# Reshaping a helical minibinder against a Mucilaginibacter outer membrane protein

Target, an outer membrane beta-barrel domain-containing protein from Mucilaginibacter: MKKLIIIMLAMAGLHANAQTARTSVSAGFELGLPSQSAYKTGVGAALKAETRISGPVAISVTGGISSFGQKVLPTQNAVDLPAVKFIPLKAGARYYSGNFFLEGEAGAAIKTNYDKNTLFAFSIGPGFFIPFDESKQGIEFGIRYENWGNQVKQTGIRIAYRIGW

Starting design, a 90-residue minibinder: DIREYIKDLKEIEIIIREYVKENLKEKNDEEIREEIEELLDEIEEIIDEMEEVADEMDENGDDEEYFMEILHLKQMFYYYRYLIIKKLQQ

Computed backbone of the complex, before any changes:
């Protein structure tokens, strides 16, 4: 009986630490691991705001900046091109299970140099929130597939500081 | 639709050459003239290479490697256009 109570209290303690705020804002750093051989690893930063709308479901908006170095391709004119740069602007939904979530996003990636085009952006992937103590603040981690107009296909990794209410 | 896009870039090259002609009249720097002519020659080569890739796509079918090569060449074209405009503003 005592062992079962201890296990139940331990499980309750884990669930008590697994809460998310109704509304949060986060700022973070992002790495992009492109699947296309033409790109180097991308780096960026993004701001995200989210609010729960129903039970485990939240909606979000995200805006950021992203930069991908380019490899010298074996072409007739091997030139070292400057990084390609984007402003992603996305809306999405999250489904929470404790501190874990699955997120899907859609929106635009604005290419800011070269041909300067607006590309359709979508993403899907899981994430994880680590709260500090009992506060609504903490660190968010995420891994997602992200596609920008088939010009960039990447595994995106996000590490963000999150503040909730 | 790559062939139509290449046609559009040829039209943009014409606009670039007219812009160069008008703005270069006010500059008597021979080094700048030579550098801009080299950049214009590179643009011609880029367009020629895009046509070669389009020919390969017609023969071999569409492939992501061809698409990425076209995208790379397109970015080179716009980078050289930027360099020409920047040199004209010196």
């Amino acid at each position: 009986m005592k062992k079962l109570i201890i296990i139940m209290l331990a499980m309750a303690g884990l669930h008590a630490n697994a809460q998310t705020a109704r509304t949060s804002v986060s700022a973070g750093f992002e790495l992009g691991l492109p699947s296309q051989s033409a790109y180097k690893t991308g780096v960026g930063a993004a701001l995200k705001a989210e609010t729960r709308i129903s039970g485990p479901v939240a909606i979000s908006v995200t805006g950021g900046i992203s930069s991908f170095g380019q490899k010298v391709l074996p072409t007739q004119n091997a030139v070292d091109l400057p990084a390609v740069k984007f402003i992603p602007l996305k809306a999405g939904a999250r489904y929470y299970s404790g501190n874990f979530f699955l997120e899907g996003e859609a929106g635009a990636a604005i290419k800011t140099n070269y041909d300067k085009n607006t590309l359709f952006a979508f993403s899907i992937g899981p994430g994880f929130f680590i709260p500090f103590d009992e506060s609504k603040q903490g660190i968010e981690f995420g891994i997602r597939y992200e596609n920008w107009g088939n010009q960039v296909k990447q595994t995106g990794i996000r590490i963000a500081y999150r503040i909730g209410w | 639709d790559i062939r139509e896009y290449i046609k559009d870039l040829k039209e943009i090259e014409i606009i670039i050459r007219e812009y160069v002609k008008e703005n270069l009249k006010e500059k008597n720097d021979e080094e700048i003239r030579e550098e801009i002519e080299e950049l214009l020659d590179e643009i011609e080569e880029i367009i020629d290479e895009m046509e070669e890739v389009a020919d390969e796509m017609d023969e071999n079918g569409d492939d992501e490697e061809y698409f990425m090569e076209i995208l790379h060449l397109k970015q080179m074209f716009y980078y050289y256009r930027y360099l020409i405009i920047k040199k004209l503003q010196q």

The site combined target loops, including Gln36 to Tyr39, Leu73 to Pro82, Tyr114 and Asp115, with strand residues such as Gln70, Gln151 and Lys153. The binder met it mainly through helix 3. All structures and binding effects described here came from computation, with none measured in the laboratory. Each round mutated the best design so far, called the working design, and was judged against it.

## Round 1: K74N and Q75H

With K74N and Q75H, predicted binding was far weaker. In helix 3, Lys74 had formed a salt bridge with the target's Asp115, while Gln75 had hydrogen-bonded to its Gln70 and rested against its Tyr114. The variant could not be placed reliably, leaving its contacts unknown, and the starting design was kept.

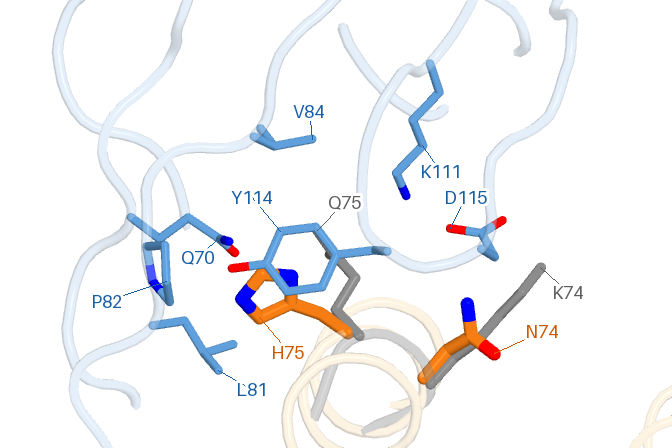
Q75H and K74N laid onto the earlier pose, with old side chains gray, new ones orange, and target residues including Gln70, Tyr114 and Asp115 blue. Throughout, dashed lines are the polar contacts of just the one model drawn; the text counts only contacts that most of the models share.

## Round 2: E49L and Y80R

E49L with Y80R was predicted to impair binding. Glu49, in helix 2, had grazed the target's Thr75 to Asn77, and leucine brushed only Gln76. Arg80, in helix 3, skimmed the target's Val79 as tyrosine had, and also Leu81. Such faint contacts did not explain the loss, and the pair was dropped.

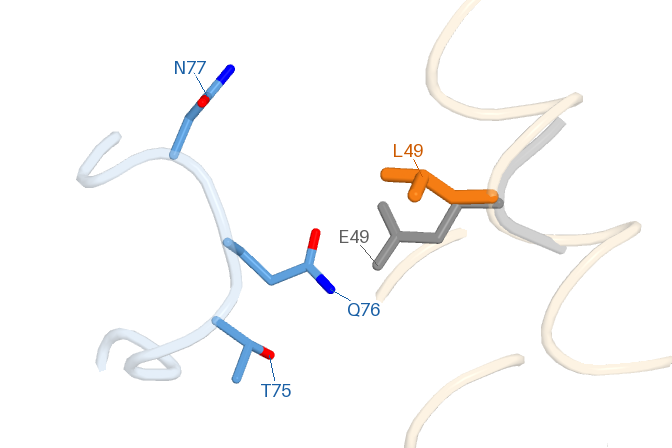
E49L beside the target's Thr75, Gln76 and Asn77.

## Round 3: F67H and K74A

Combining F67H and K74A gave a much poorer predicted binder, which was discarded. Phe67 had lain against the target's Gln151. Histidine offered a smaller, more polar ring, and alanine could not pair with the target's Asp115. Either might have mattered, but no dependable complex emerged.

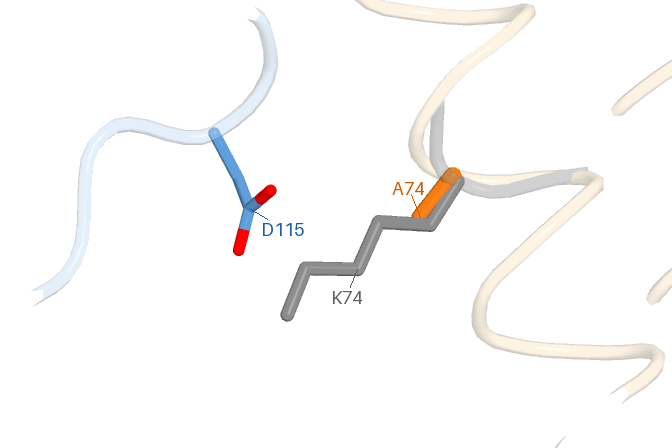
K74A laid onto the earlier pose, with the target's Asp115.

## Round 4: Q75N and Y79M

Q75N and Y79M together were predicted to be severely damaging, and neither was kept. The binder's position became uncertain. The shorter asparagine may have fallen short of the target's Gln70, while methionine lacked the flat ring that Tyr79 had set against the target's Leu81, Pro82 and Tyr114.

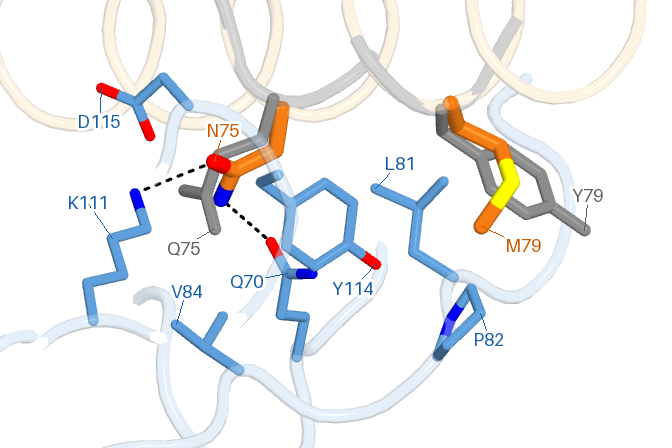
Q75N and Y79M among the target's Gln70, Leu81, Pro82 and Tyr114.

## Round 5: E42D, E49F, E64R and F67N

The variant carrying E42D, E49F, E64R and F67N was expected to be a weaker binder. Glu64's salt bridge with the target's Lys153 gave way to two neighboring positive charges, a plausible penalty. Asn67 lost touch with the target's Gln151, and both helix 2 positions lost their light contacts with the loop around its Asn77. The set was rejected.

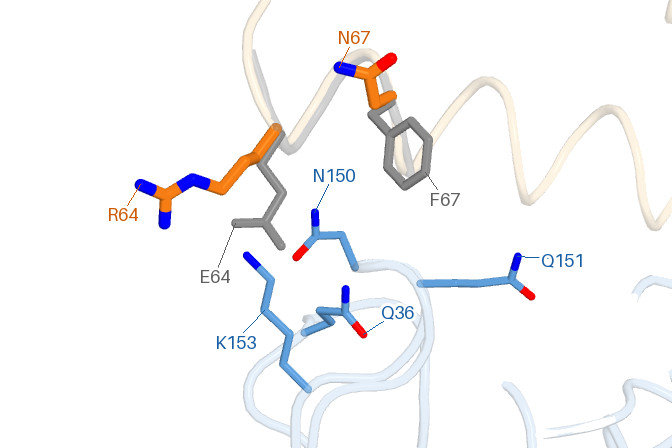
E64R and F67N near the target's Gln151 and Lys153.

## Round 6: E42R and L71A

Predicted binding became much weaker with E42R and L71A, so the working design stood. Glu42 had only brushed the target's Asn77, whereas Leu71 had pressed against its Gln151. Losing that hydrophobic bulk seemed the likelier cause, though the model settled on no trustworthy arrangement.

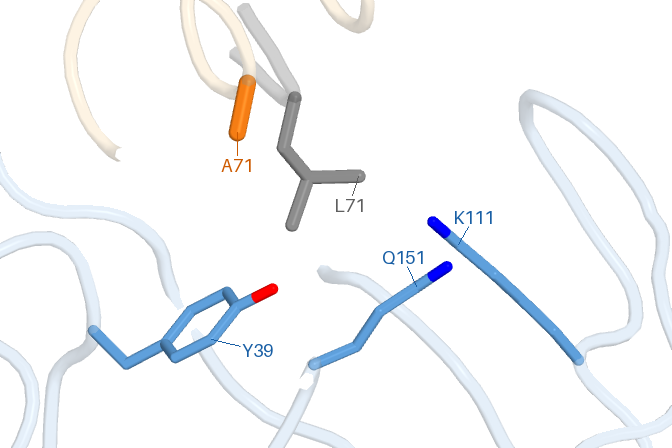
L71A with the target's Tyr39, Lys111 and Gln151.

## Round 7: E64D and L71F

E64D plus L71F was predicted to impair binding greatly and was set aside. Asp64 kept the negative charge but, being shorter, apparently could not reach the target's Lys153. The binder shifted, with Phe71 against the target's Ala38 and Tyr39 instead of Gln151. Binder Arg81 gained a hydrogen bond to the backbone of target Tyr114, evidently too little to compensate.

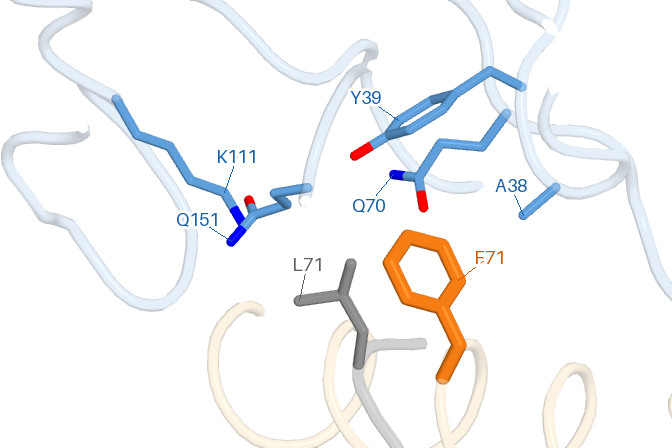
L71F with the target's Ala38, Tyr39 and Gln151.

## Round 8: I36L and M76L

I36L and M76L made a poorer predicted binder and were not retained. Position 36, in helix 2, stayed clear of the target. Met76 had touched the target's Asn77, Val79 and Leu81, while leucine met only Leu81, and binder Asp58 gained a hydrogen bond to target Asn150. Leucine's branched shape may have fitted badly, but the contacts did not settle the cause.

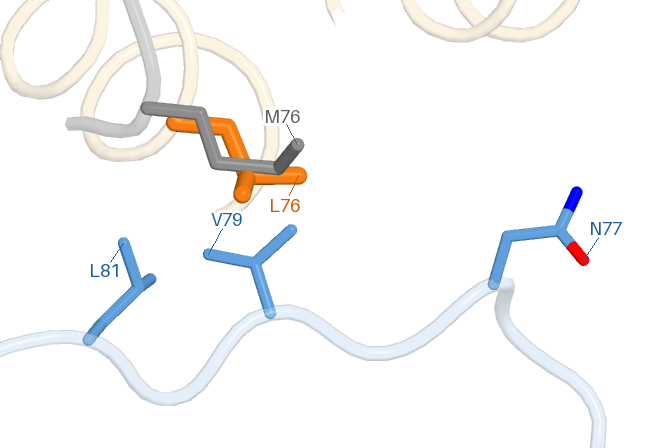
M76L beside the target's Asn77, Val79 and Leu81.

## Round 9: E45A, E49N, E64H and K74F

Together, E45A, E49N, E64H and K74F were predicted to be highly damaging. They removed the salt bridges to the target's Lys153 and Asp115, and altered two glutamates that had grazed its Asn77. Phenylalanine was probably an awkward neighbor for an aspartate, but no credible binding mode was available to check. The working design was unchanged.

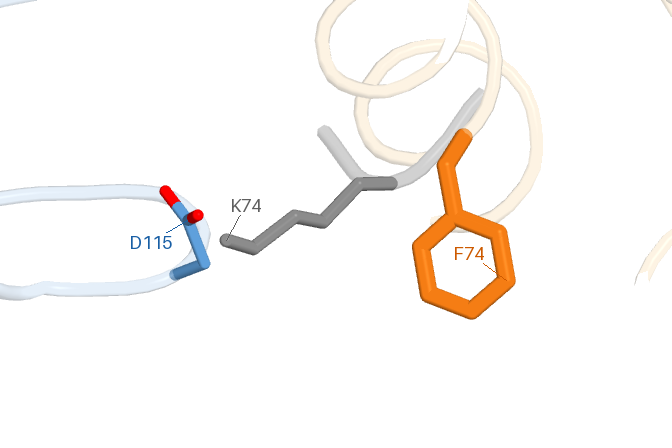
K74F with the target's Asp115.

## Round 10: E49M, E52D, M68Y and Q75S

E49M, E52D, M68Y and Q75S left predicted binding far weaker and were abandoned. The helix 2 positions had made little or no contact. Tyrosine may have crowded the target's Gln36 and Tyr39, where Met68 had lain, and serine may have been too short to reach its Gln70. The variant's placement was too uncertain to tell.

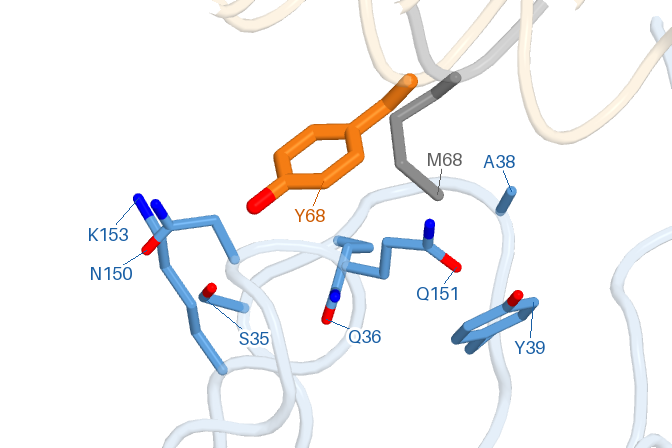
M68Y near the target's Gln36, Ala38 and Tyr39.

## Round 11: K10L, M68S, H72L and Q75H

The set K10L, M68S, H72L and Q75H was predicted to improve binding, and became the working design. The binder shifted, and His75 nestled among the target's Tyr39, Val84 and Tyr114, hydrogen-bonding to its Gln70 and Lys111. Histidine's flat ring and two nitrogens plausibly suited this partly aromatic, partly polar pocket.

Ser68 sat against the target's Ala38. Leu72 met its Ala38, Gln70 and Leu73, where histidine had met Leu73 and Leu81. Helix 1 joined in, with Leu10, unlike the earlier lysine, touching target Gln76 and forming a backbone hydrogen bond there. Q75H had also appeared in round 1, so its effect apparently depended on the accompanying mutations.

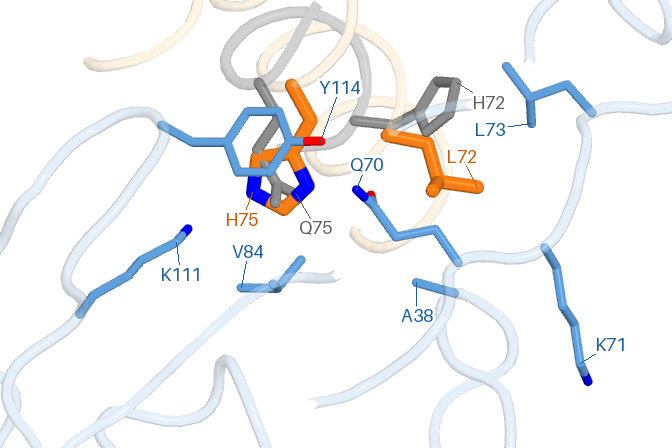
Q75H and H72L among the target's Ala38, Gln70, Leu73, Lys111 and Tyr114.

## Round 12: L71I and K74N

With L71I and K74N, the design was expected to be a stronger binder, and both were carried forward. Ile71 leaned on the target's Ala38, where leucine had met Gln151. Asn74 traded the salt bridge to target Asp115 for a hydrogen bond, and binder Glu51 no longer lay close to that like charge, perhaps easing repulsion. Both mutations from round 1 were now present in a different setting.

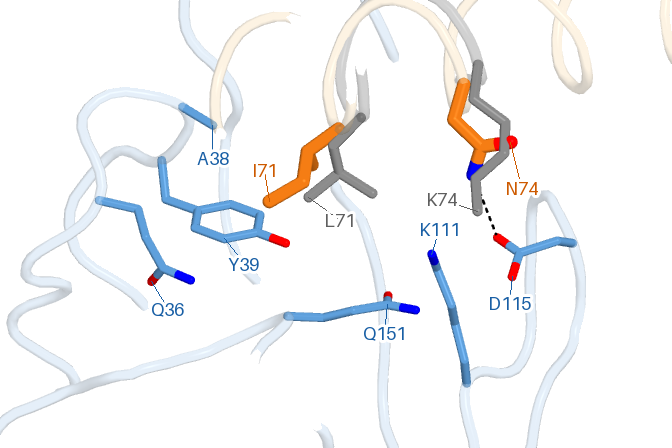
L71I and K74N with the target's Ala38, Asp115 and Gln151.

## Round 13: E69F and H75L

E69F and H75L produced a far poorer predicted binder, which was rejected. Glu69 had rested against the target's Leu73. Leucine at position 75 could not make histidine's hydrogen bonds to the target's Gln70 and Lys111, a likely cost, although no convincing complex was obtained and Phe69 may have contributed.

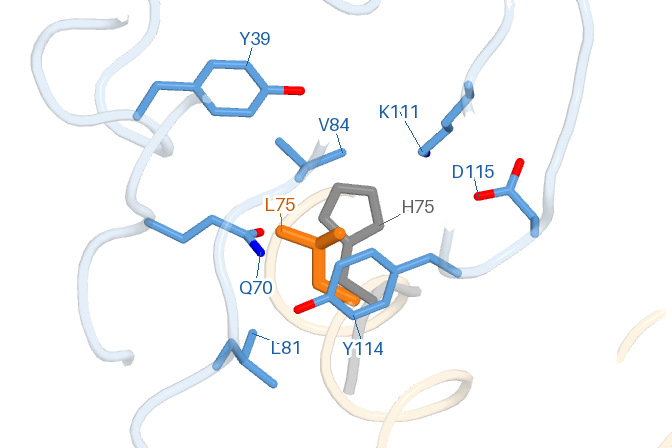
H75L laid onto the earlier pose, with the target's Gln70, Lys111 and Tyr114.

## Round 14: S68T and I71R

S68T with I71R was predicted to impair binding severely, and the working design was kept. Ser68 had hydrogen-bonded to the backbone of the target's Ser37 and Ala38, and Ile71 had also touched Ala38. An extra methyl group or a long, charged arginine could have crowded this loop, but the binder's location was left unresolved.

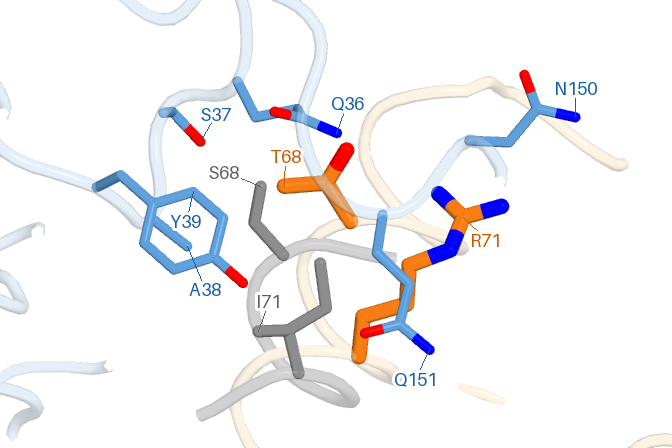
S68T and I71R beside the target's Ser37, Ala38 and Gln151.

## Round 15: L72D and L73V

After L72D and L73V, predicted binding was much weaker, and both were dropped. The two binder leucines had lain against the target's own Leu73. Aspartate would put a charge on that greasy surface, and valine would reach less far. These remained inferences, since the variant had no well-defined position.

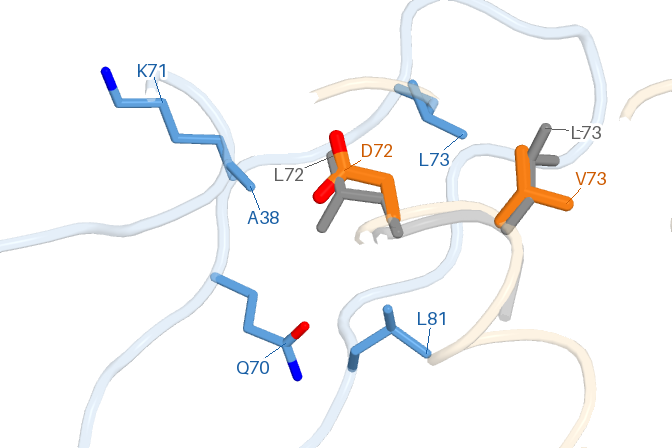
L72D and L73V laid onto the earlier pose, with the target's Ala38, Gln70 and Leu73.

## Round 16: D58N and M76A

D58N and M76A were predicted to be advantageous and were adopted. Asp58, in helix 2, had made no lasting contact, whereas Asn58 hydrogen-bonded to the target's Asn150 and Gly149 backbone. Its amide can donate a hydrogen bond, which a carboxylate cannot. Ala76 kept contact with target Leu81 but gave up Leu73, which binder Glu13 now touched. Asn74 lost its hydrogen bond to target Asp115. The two mutations' shares of the gain could not be separated.

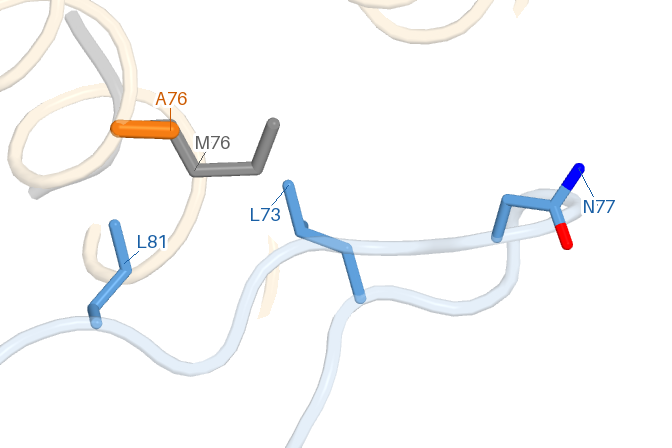
M76A with the target's Leu73, Asn77 and Leu81.

## The final design

The round 16 design was the best overall, a far better predicted binder than the start, with a confidently modelled interface. It carried K10L, D58N, M68S, L71I, H72L, K74N, Q75H and M76A.

Final sequence: DIREYIKDLLEIEIIIREYVKENLKEKNDEEIREEIEELLDEIEEIIDEMEEVADEMNENGDDEEYFSEIILLNHAFYYYRYLIIKKLQQ

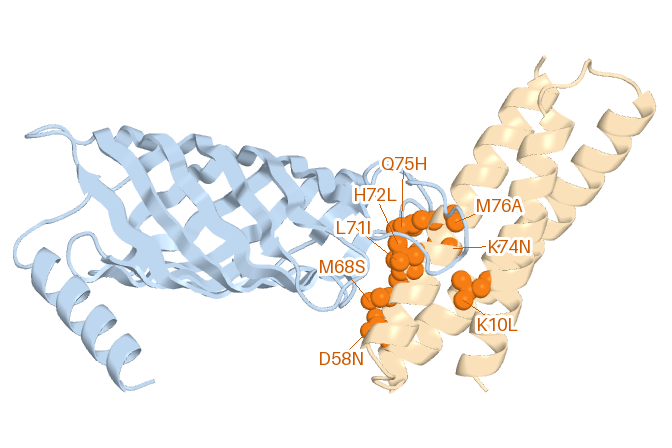
The final complex, with the target pale blue, the binder pale orange, and side chains that differ from the start as orange spheres.

## What the predictions favored

Helix 3 carried the interface. The predictions favored His75 bonding to the target's Gln70 and Lys111, a small Ser68 and aliphatic Ile71 beside its Ala38, and leucines at 72 and 73 against its Leu73. Binder Glu64 supplied a long, acidic partner for target Lys153. Aromatic Phe67 lay against the target's Gln151, Tyr78 against its Tyr114, and Tyr79 against its Leu81 and Pro82. Neutral Asn74 and small Ala76 were compatible with stronger predicted binding.

At the edges, binder Leu10, Glu13, Ile14 and Arg17 held the target loop from Leu73 to Val79, and Asn58 offered an amide to its Gly149 and Asn150.

The predictions argued against shortening Glu64 or reversing its charge, replacing Phe67 with a polar residue, and putting alanine, phenylalanine or arginine at 71, aspartate at 72, or leucine at 75. Every mutation was tested in company, so these preferences were best read as belonging to combinations of side chains.